# Mutating a nanobody against an archaeal NADH:ubiquinone oxidoreductase subunit

The target is an NADH:ubiquinone oxidoreductase 30kDa subunit domain-containing protein from unclassified Theionarchaea, or possibly one domain of it. The site consists mainly of helices and neighboring loops, mixing hydrophobic and polar side chains.

Target sequence: MKAEELIEQVKALLGKNLLTYSVGRRNRVFIKVKNGYHLQVVTFFHQLEGHLSVISSVDLGEELELVYHFEISPLQVGLKTSAPKTSPRIETISDIYPSAAWYEREAMEMMGFNIVNHPDPRHLFLPDEYTECPLRRY

Starting nanobody (VHH) sequence: EVQLVESGGGVVQPGGSLRLSCAASGFTISESFMAWYRQAAGIERELIASILPDGLTAYVDSVKGRFTISRDNSENTMYLQMNSLRAEDTGLYYCARIELRYPIKFYWGQGTLVTVSS

Co-folded model of the target and the binder:
Amino acid sequence: MKAEELIEQVKALLGKNLLTYSVGRRNRVFIKVKNGYHLQVVTFFHQLEGHLSVISSVDLGEELELVYHFEISPLQVGLKTSAPKTSPRIETISDIYPSAAWYEREAMEMMGFNIVNHPDPRHLFLPDEYTECPLRRY
Amino acid sequence: EVQLVESGGGVVQPGGSLRLSCAASGFTISESFMAWYRQAAGIERELIASILPDGLTAYVDSVKGRFTISRDNSENTMYLQMNSLRAEDTGLYYCARIELRYPIKFYWGQGTLVTVSS
Repeated sequence: MKAEELIEQVKALLGKNLLTYSVGRRNRVFIKVKNGYHLQVVTFFHQLEGHLSVISSVDLGEELELVYHFEISPLQVGLKTSAPKTSPRIETISDIYPSAAWYEREAMEMMGFNIVNHPDPRHLFLPDEYTECPLRRY
Repeated sequence: EVQLVESGGGVVQPGGSLRLSCAASGFTISESFMAWYRQAAGIERELIASILPDGLTAYVDSVKGRFTISRDNSENTMYLQMNSLRAEDTGLYYCARIELRYPIKFYWGQGTLVTVSS
């Protein structure tokens, strides 16, 4: 599948809820979608037999952003969604990709995301009583 | 044959409520990616709510907290409960079955009209 074809399908699915996209060199694609609409795109990527490699997180200042890194051969796709830092709610994708749960726990623990409907929100690295988010800028 | 039939539209005052229904035949609604789209006059259809086969739901911000998508698997029917209606909610409401494959395939109903008049 070519990058442009993938983007056209996401546009057909989401319309205006596809916020931004870019096509880089070496089959690199970034797609940012409105919060909550990442589930439909993750489901679509799963039907394309996409592989979830990792989830990273970014502090954008007023918002926190998750980047879901997918391999949809030959494409490398970064799916982005964000939430206000004051209410950083993003729905889990772990019902579609169970491996996501571990990355999502890291995001909750380190950045303070509220991953909605997460199956096991316990800390991975920090003691349970530790409440600061060391990677978030306050 | 896949068929989707919407019902429950009508005229309502601002702040009012409506419940839309989408009766499905030719497929199993509980195993499908289902959605509600809305089309205001002169505007393209927009996705407003969706429900995945596992029951996960998603909403656009403009309807979140006011609209609830649901389904009754025994009746093979999807619903949209619309509360606290506003004038900007006026439009033709479509249910859709979405087959997530390349290319994505949509099955549409005929739509049901919702008018919110002040």

Residues are numbered sequentially along each chain, not by an antibody scheme. The binder's CDR3 loop lies across target Gln9, Ala12, Leu13 and Phe44, while CDR1 and CDR2 meet target Gln40 and the framework reaches target Tyr37.

Every structure and outcome here is a computed view of the interface, not a laboratory measurement. Each design adds one mutation to the parent, the best design so far, and is compared with it.

## Design 1: Leu52 to Arg

The Leu52 to Arg variant shows a loss in predicted affinity. In CDR2, leucine only grazes target Thr43, whereas arginine rests against it, as binder Phe33 now does too. These added contacts do not explain the loss.

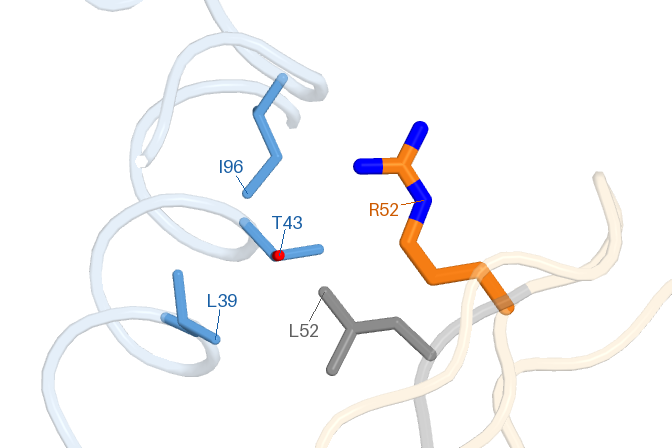
Leu52 to Arg, with the old side chain in gray, the new one in orange, and target Leu39, Thr43 and Ile96 in blue. Dashes in these pictures mark polar contacts in a single prediction; only those that persist from model to model count as bonds in the text.

## Design 2: Phe106 to Ile

For Phe106 to Ile, we'd expect much weaker binding than the parent's. This CDR3 ring covers target Ala12, and with isoleucine the binder cannot be placed reliably. A shorter, branched side chain may be unable to cover so small a residue.

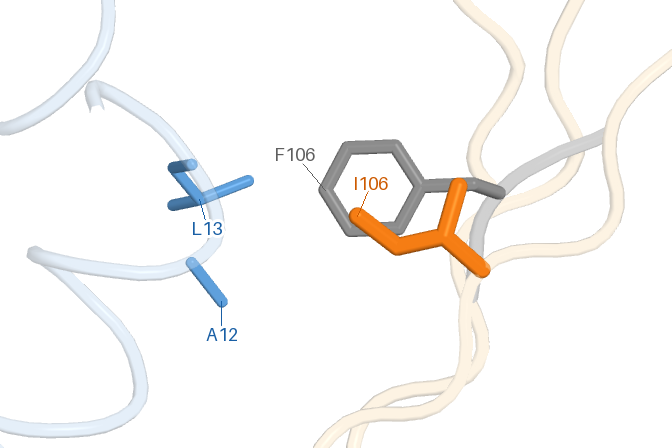
Phe106 to Ile, beside target Ala12 and Leu13.

## Design 3: Ser50 to Tyr

The prediction for Ser50 to Tyr is impaired binding. The CDR2 serine hydrogen-bonds to target Gln40. Tyrosine instead leans on Gln40 and bonds to the backbone of target Gly36, an exchange that apparently does not repay the original bond.

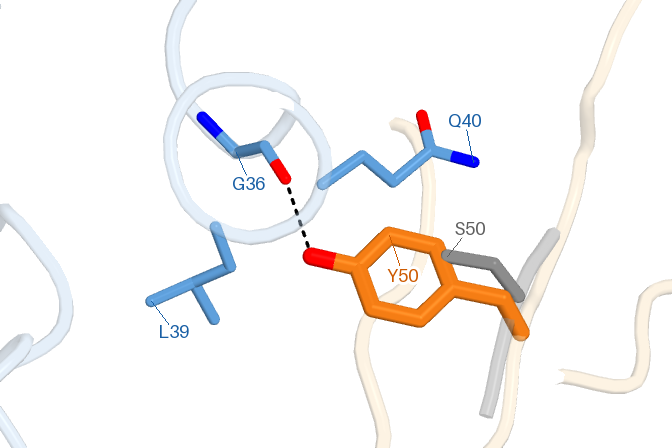
Ser50 to Tyr, beside target Gly36, Leu39 and Gln40.

## Design 4: Pro103 to Arg

By the model's reckoning, Pro103 to Arg makes a far weaker binder. Proline hardly touches target Gln9, yet its replacement leaves no trustworthy pose. Since proline restricts the backbone, its role may be to shape CDR3.

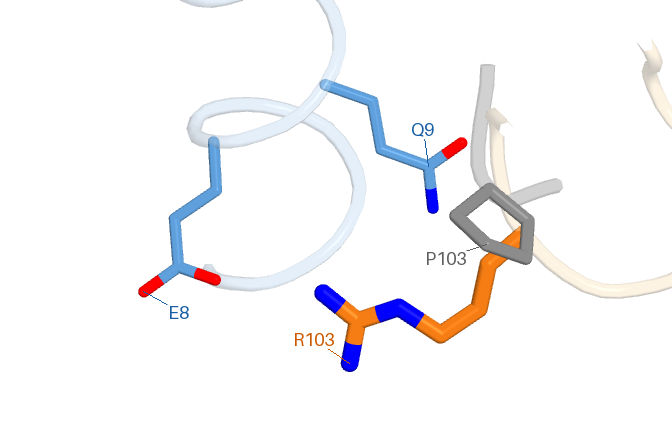
Pro103 to Arg, beside target Glu8 and Gln9.

## Design 5: Tyr102 to His

Given Tyr102 to His, the binder is expected to bind much worse. This CDR3 tyrosine lies against target Met1, Glu5 and Gln9, while the variant's placement is uncertain. Histidine's smaller, more polar ring probably cannot span the same surface.

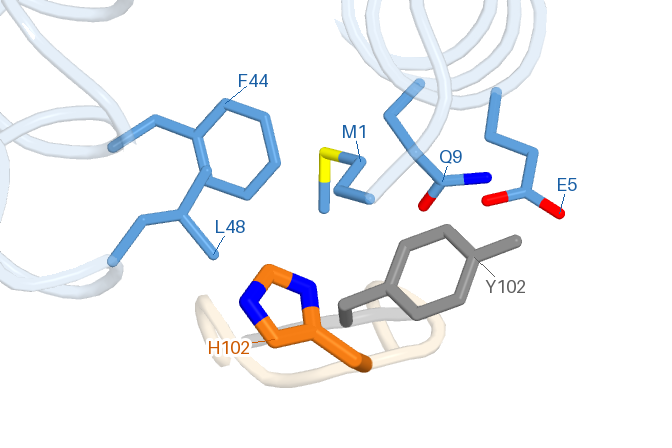
Tyr102 to His, laid onto the parent's pose, with target Met1, Glu5, Gln9, Phe44 and Leu48.

## Design 6: Phe33 to Trp

In the computational screen, Phe33 to Trp is predicted to leave binding about unchanged. The CDR1 ring trades target Gln40 for Leu13 and Phe44, and the pose shifts. Binder Glu46 and the Ala58 backbone gain hydrogen bonds to target Tyr37 and Gln40, respectively, and binder Leu52 meets target Gln47.

Meanwhile, binder Leu47, Leu100 and Tyr102 lose their respective packing against target Tyr37, Thr43 and Met1. Gains and losses seem to cancel, and the parent stays.

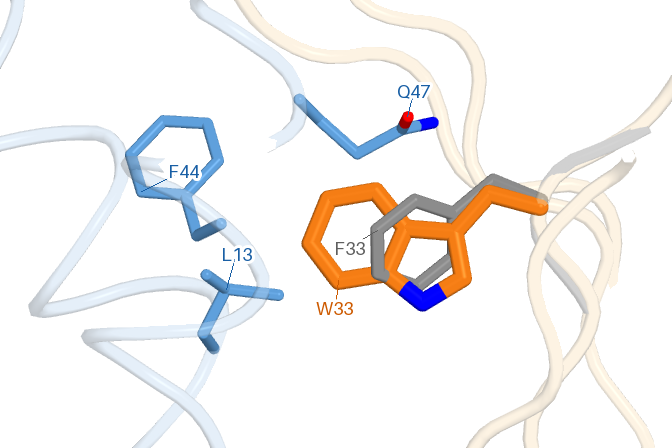
Phe33 to Trp, with the parent laid onto the new pose, beside target Leu13, Phe44 and Gln47.

## Design 7: Phe106 to Glu

Phe106 to Glu brings a large drop in predicted affinity. The ring on target Ala12 is removed, and no dependable pose emerges. A charge suits this nonpolar spot poorly, but isoleucine also fares badly, so the missing ring is the likelier common cause.

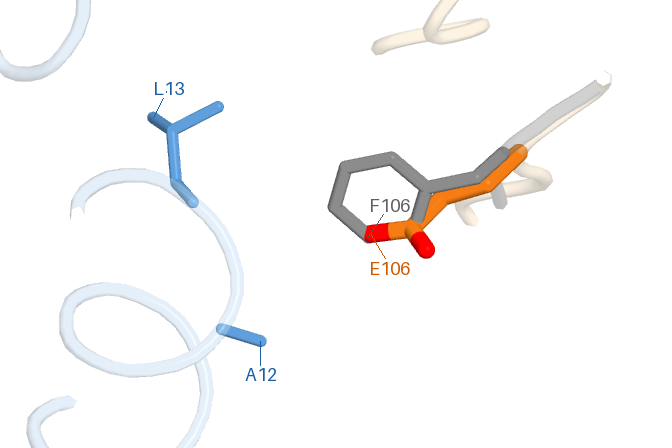
Phe106 to Glu, laid onto the parent's pose, with target Ala12 and Leu13.

## Design 8: Ala58 to Met

With Ala58 to Met, we'd expect stronger binding than the parent's. The CDR2 alanine only brushes target Gly36, Tyr37 and Gln40, while methionine settles against Leu39 and Gln40. Its long, flexible, nonpolar side chain plausibly fills unused space. This design becomes the parent.

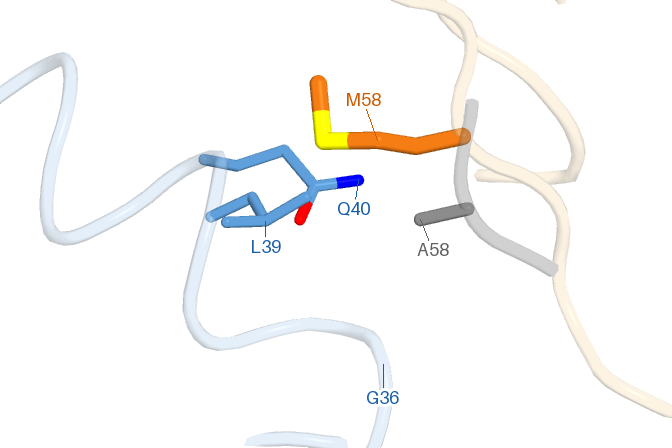
Ala58 to Met, beside target Gly36, Leu39 and Gln40.

## Design 9: Phe33 to Trp, with Met58 present

Modelling Phe33 to Trp on this parent gives impaired binding. Phenylalanine here contacts target Gln40 and Thr43. Tryptophan keeps Thr43 and again exchanges Gln40 for Leu13 and Phe44. CDR3 already covers those two, which may be why the larger ring helps neither parent.

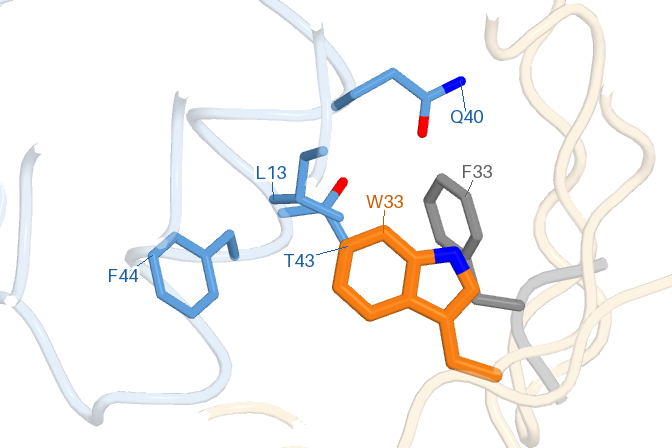
Phe33 to Trp, beside target Leu13, Gln40, Thr43 and Phe44.

## Design 10: Leu100 to Val

The model rates Leu100 to Val a far weaker binder than the parent. From CDR3, leucine bridges target Leu13, Thr43, Phe44 and Gln47, whereas the variant finds no convincing fit. Valine is also hydrophobic, but probably too short to reach across.

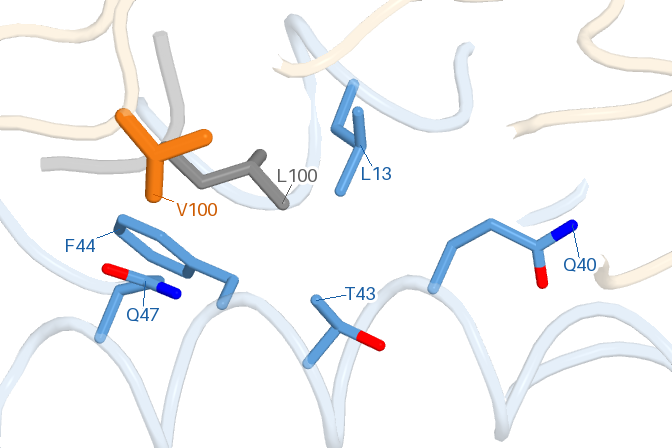
Leu100 to Val, beside target Leu13, Gln40, Thr43, Phe44 and Gln47.

## Design 11: Leu52 to Arg, with Met58 present

If this parent is given Leu52 to Arg, it is predicted to bind better. Both side chains contact target Thr43. Elsewhere, binder Glu44 gains a hydrogen bond to the backbone of target Lys16, and binder Phe106 reaches target Leu13. Binder Glu46 loses a salt bridge to target Lys16, and binder Tyr102 a hydrogen bond to target Glu5.

The same mutation hurts the starting design, so its effect depends on Met58, though the contacts do not show why. Arg52 is carried forward with Met58.

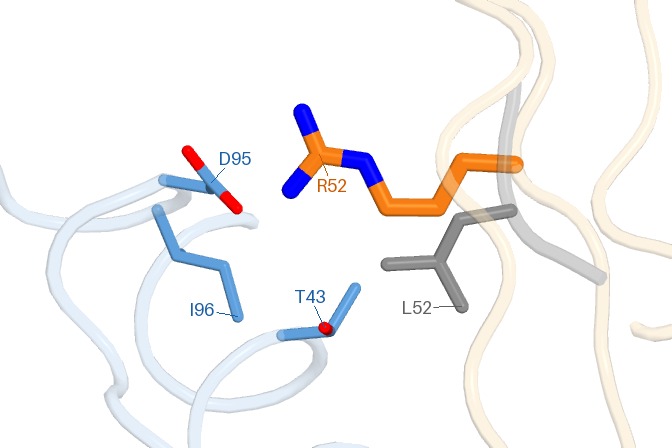
Leu52 to Arg, beside target Thr43, Asp95 and Ile96.

## Design 12: Leu100 to Val, with Arg52 and Met58 present

Leu100 to Val is again predicted to weaken binding greatly. Leucine here touches target Leu13, Phe44 and Gln47, and valine leaves the complex unresolved. The CDR2 gains apparently cannot make up for the shorter side chain.

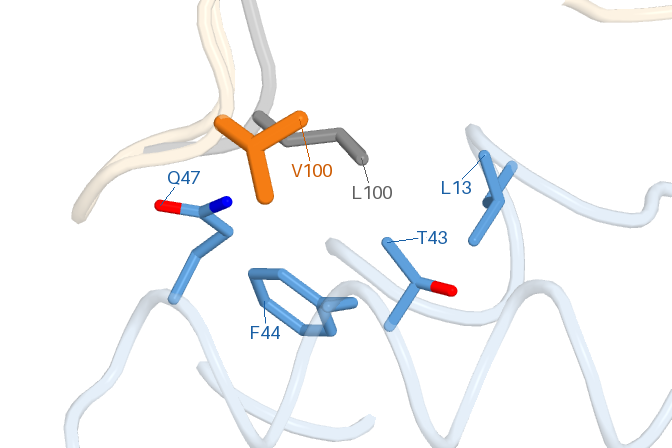
Leu100 to Val, beside target Leu13, Thr43, Phe44 and Gln47.

## Design 13: Leu56 to Gly

Leu56 to Gly yields a gain in predicted affinity. The CDR2 leucine sits against target Asp95, while glycine makes no lasting contact. Binder Ile104 picks up target Leu13, and binder Met58 lets go of target Gln40. Removing a greasy group from beside a carboxylate may help, as may glycine's backbone freedom. Gly56 joins Arg52 and Met58 in the parent.

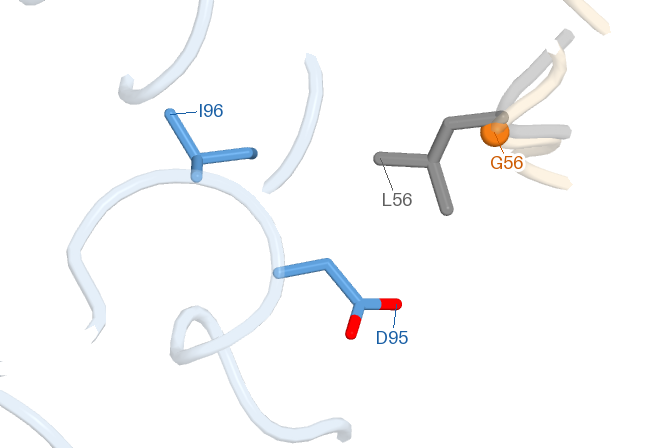
Leu56 to Gly, beside target Asp95 and Ile96.

## Design 14: Leu100 to Asn

For Leu100 to Asn, we'd expect far weaker binding than the parent's. Leucine's contacts with target Leu13, Thr43, Phe44 and Gln47 give way to an uncertain pose. Asparagine is similar in size but polar, so together with valine it suggests a need for both reach and hydrophobicity.

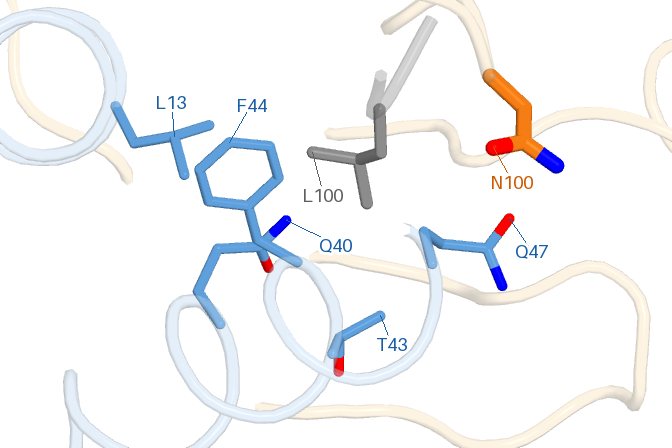
Leu100 to Asn, laid onto the parent's pose, with target Leu13, Gln40, Thr43, Phe44 and Gln47.

## Design 15: Tyr102 to Gly

The computed result for Tyr102 to Gly is severely impaired binding. Glycine has no side chain to lay over target Met1, Glu5 and Gln9, and no reliable complex is found. As with histidine, lost coverage is a likely cause, and glycine may also loosen the loop.

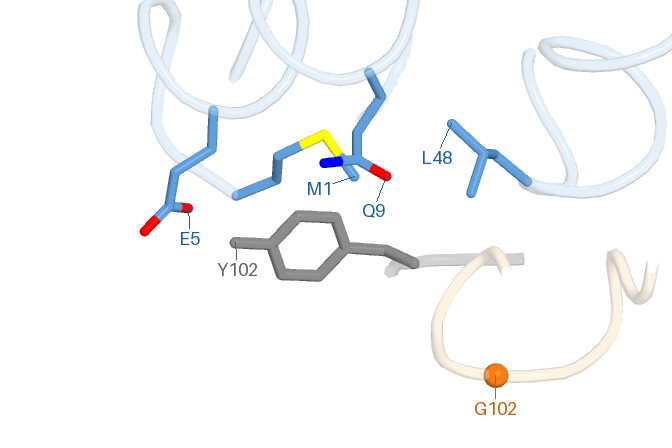
Tyr102 to Gly, laid onto the parent's pose, with target Met1, Glu5, Gln9 and Leu48.

## Design 16: Ile104 to Leu

As the model sees it, Ile104 to Leu makes a much weaker binder. This CDR3 position keeps its backbone hydrogen bond to target Gln9 and its packing against Gln9 and Phe44, but loses Leu13. Binder Ile98 and Leu100 also lose target Leu13, and binder Leu47 stops packing against target Tyr37, although binder Met58 regains target Gln40. Moving one methyl branch seems to unsettle the whole hydrophobic cluster.

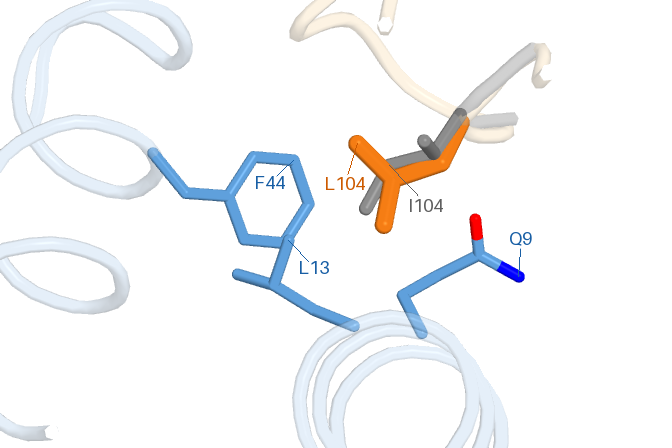
Ile104 to Leu, beside target Gln9, Leu13 and Phe44.

## Design 17: Arg52 to Asp

Given Arg52 to Asp, the binder is expected to bind far worse. Arginine rests on target Thr43, whereas aspartate holds no stable contact, and binder Ile104 slips off target Leu13. Aspartate is probably too short, and nearby target Asp95 may repel it.

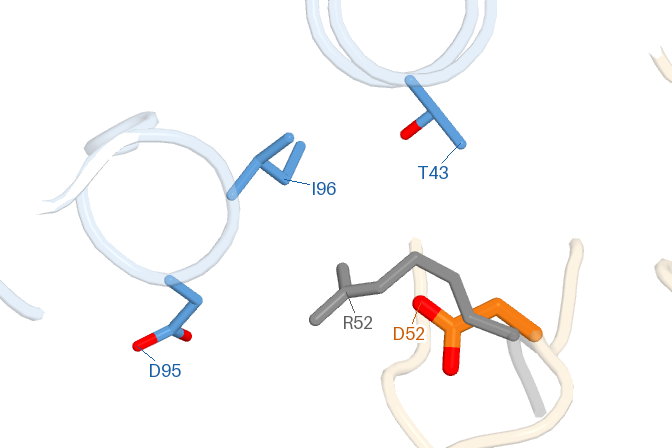
Arg52 to Asp, beside target Thr43, Asp95 and Ile96.

## Design 18: Ile98 to Val

In the screen, Ile98 to Val is predicted to weaken binding sharply. The CDR3 isoleucine presses on target Leu13, which valine, one carbon smaller, scarcely reaches. Binder Phe33, Leu47 and Ile104 lose packing against target Gln47, Tyr37 and Leu13, respectively, while binder Met58 regains target Gln40. Again, a small change beside target Leu13 appears to spread through the interface.

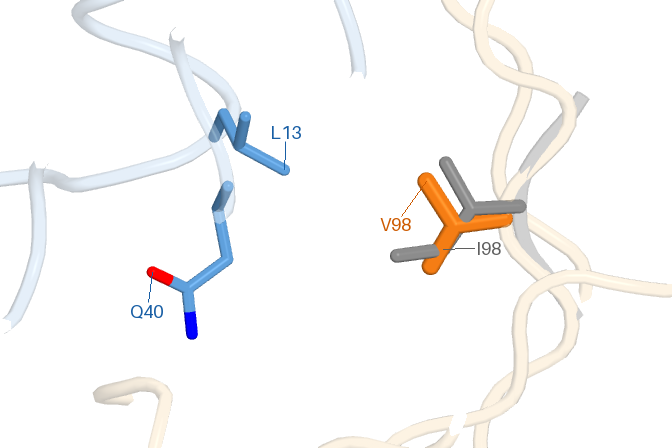
Ile98 to Val, beside target Leu13 and Gln40.

## The best design

Design 13 is the best overall. It combines Ala58 to Met, Leu52 to Arg and Leu56 to Gly, all in CDR2. It is predicted to bind far better than the start, and its interface is modelled with confidence.

Final sequence: EVQLVESGGGVVQPGGSLRLSCAASGFTISESFMAWYRQAAGIERELIASIRPDGGTMYVDSVKGRFTISRDNSENTMYLQMNSLRAEDTGLYYCARIELRYPIKFYWGQGTLVTVSS

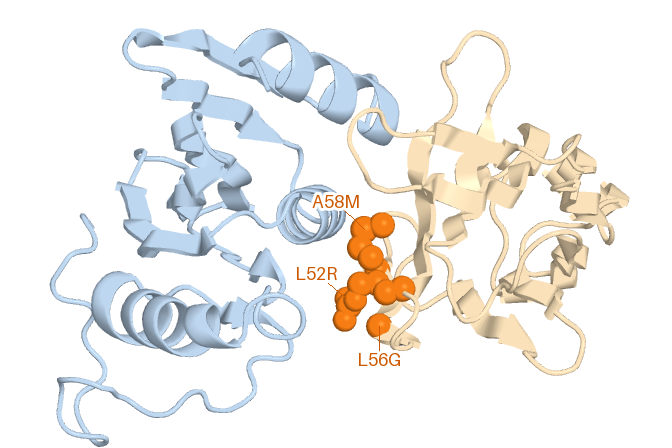
The whole final complex, with the target in pale blue, the binder in pale orange, and the side chains that differ from the start as orange spheres.

## What this target wants from a binder

The predictions favor a closely fitted CDR3 around target Leu13 and its neighbors Ala12 and Phe44. That means isoleucine's size and branching at binder positions 98 and 104, leucine's nonpolar reach at 100, and an aromatic ring at 106. They also favor binder Tyr102 over target Met1, Glu5 and Gln9, with proline at binder position 103. Even conservative mutations in this loop are best avoided, since every one tried brings a large predicted loss.

CDR2 offers more room for change. There the predictions favor a small hydrogen-bonding residue at 50 facing target Gln40, methionine at 58 against target Leu39, and glycine over leucine at 56 near target Asp95. Arginine at 52, against target Thr43, is favored once Met58 is present. They argue against tyrosine at 50 and aspartate at 52, and show no benefit from enlarging CDR1's Phe33 to tryptophan.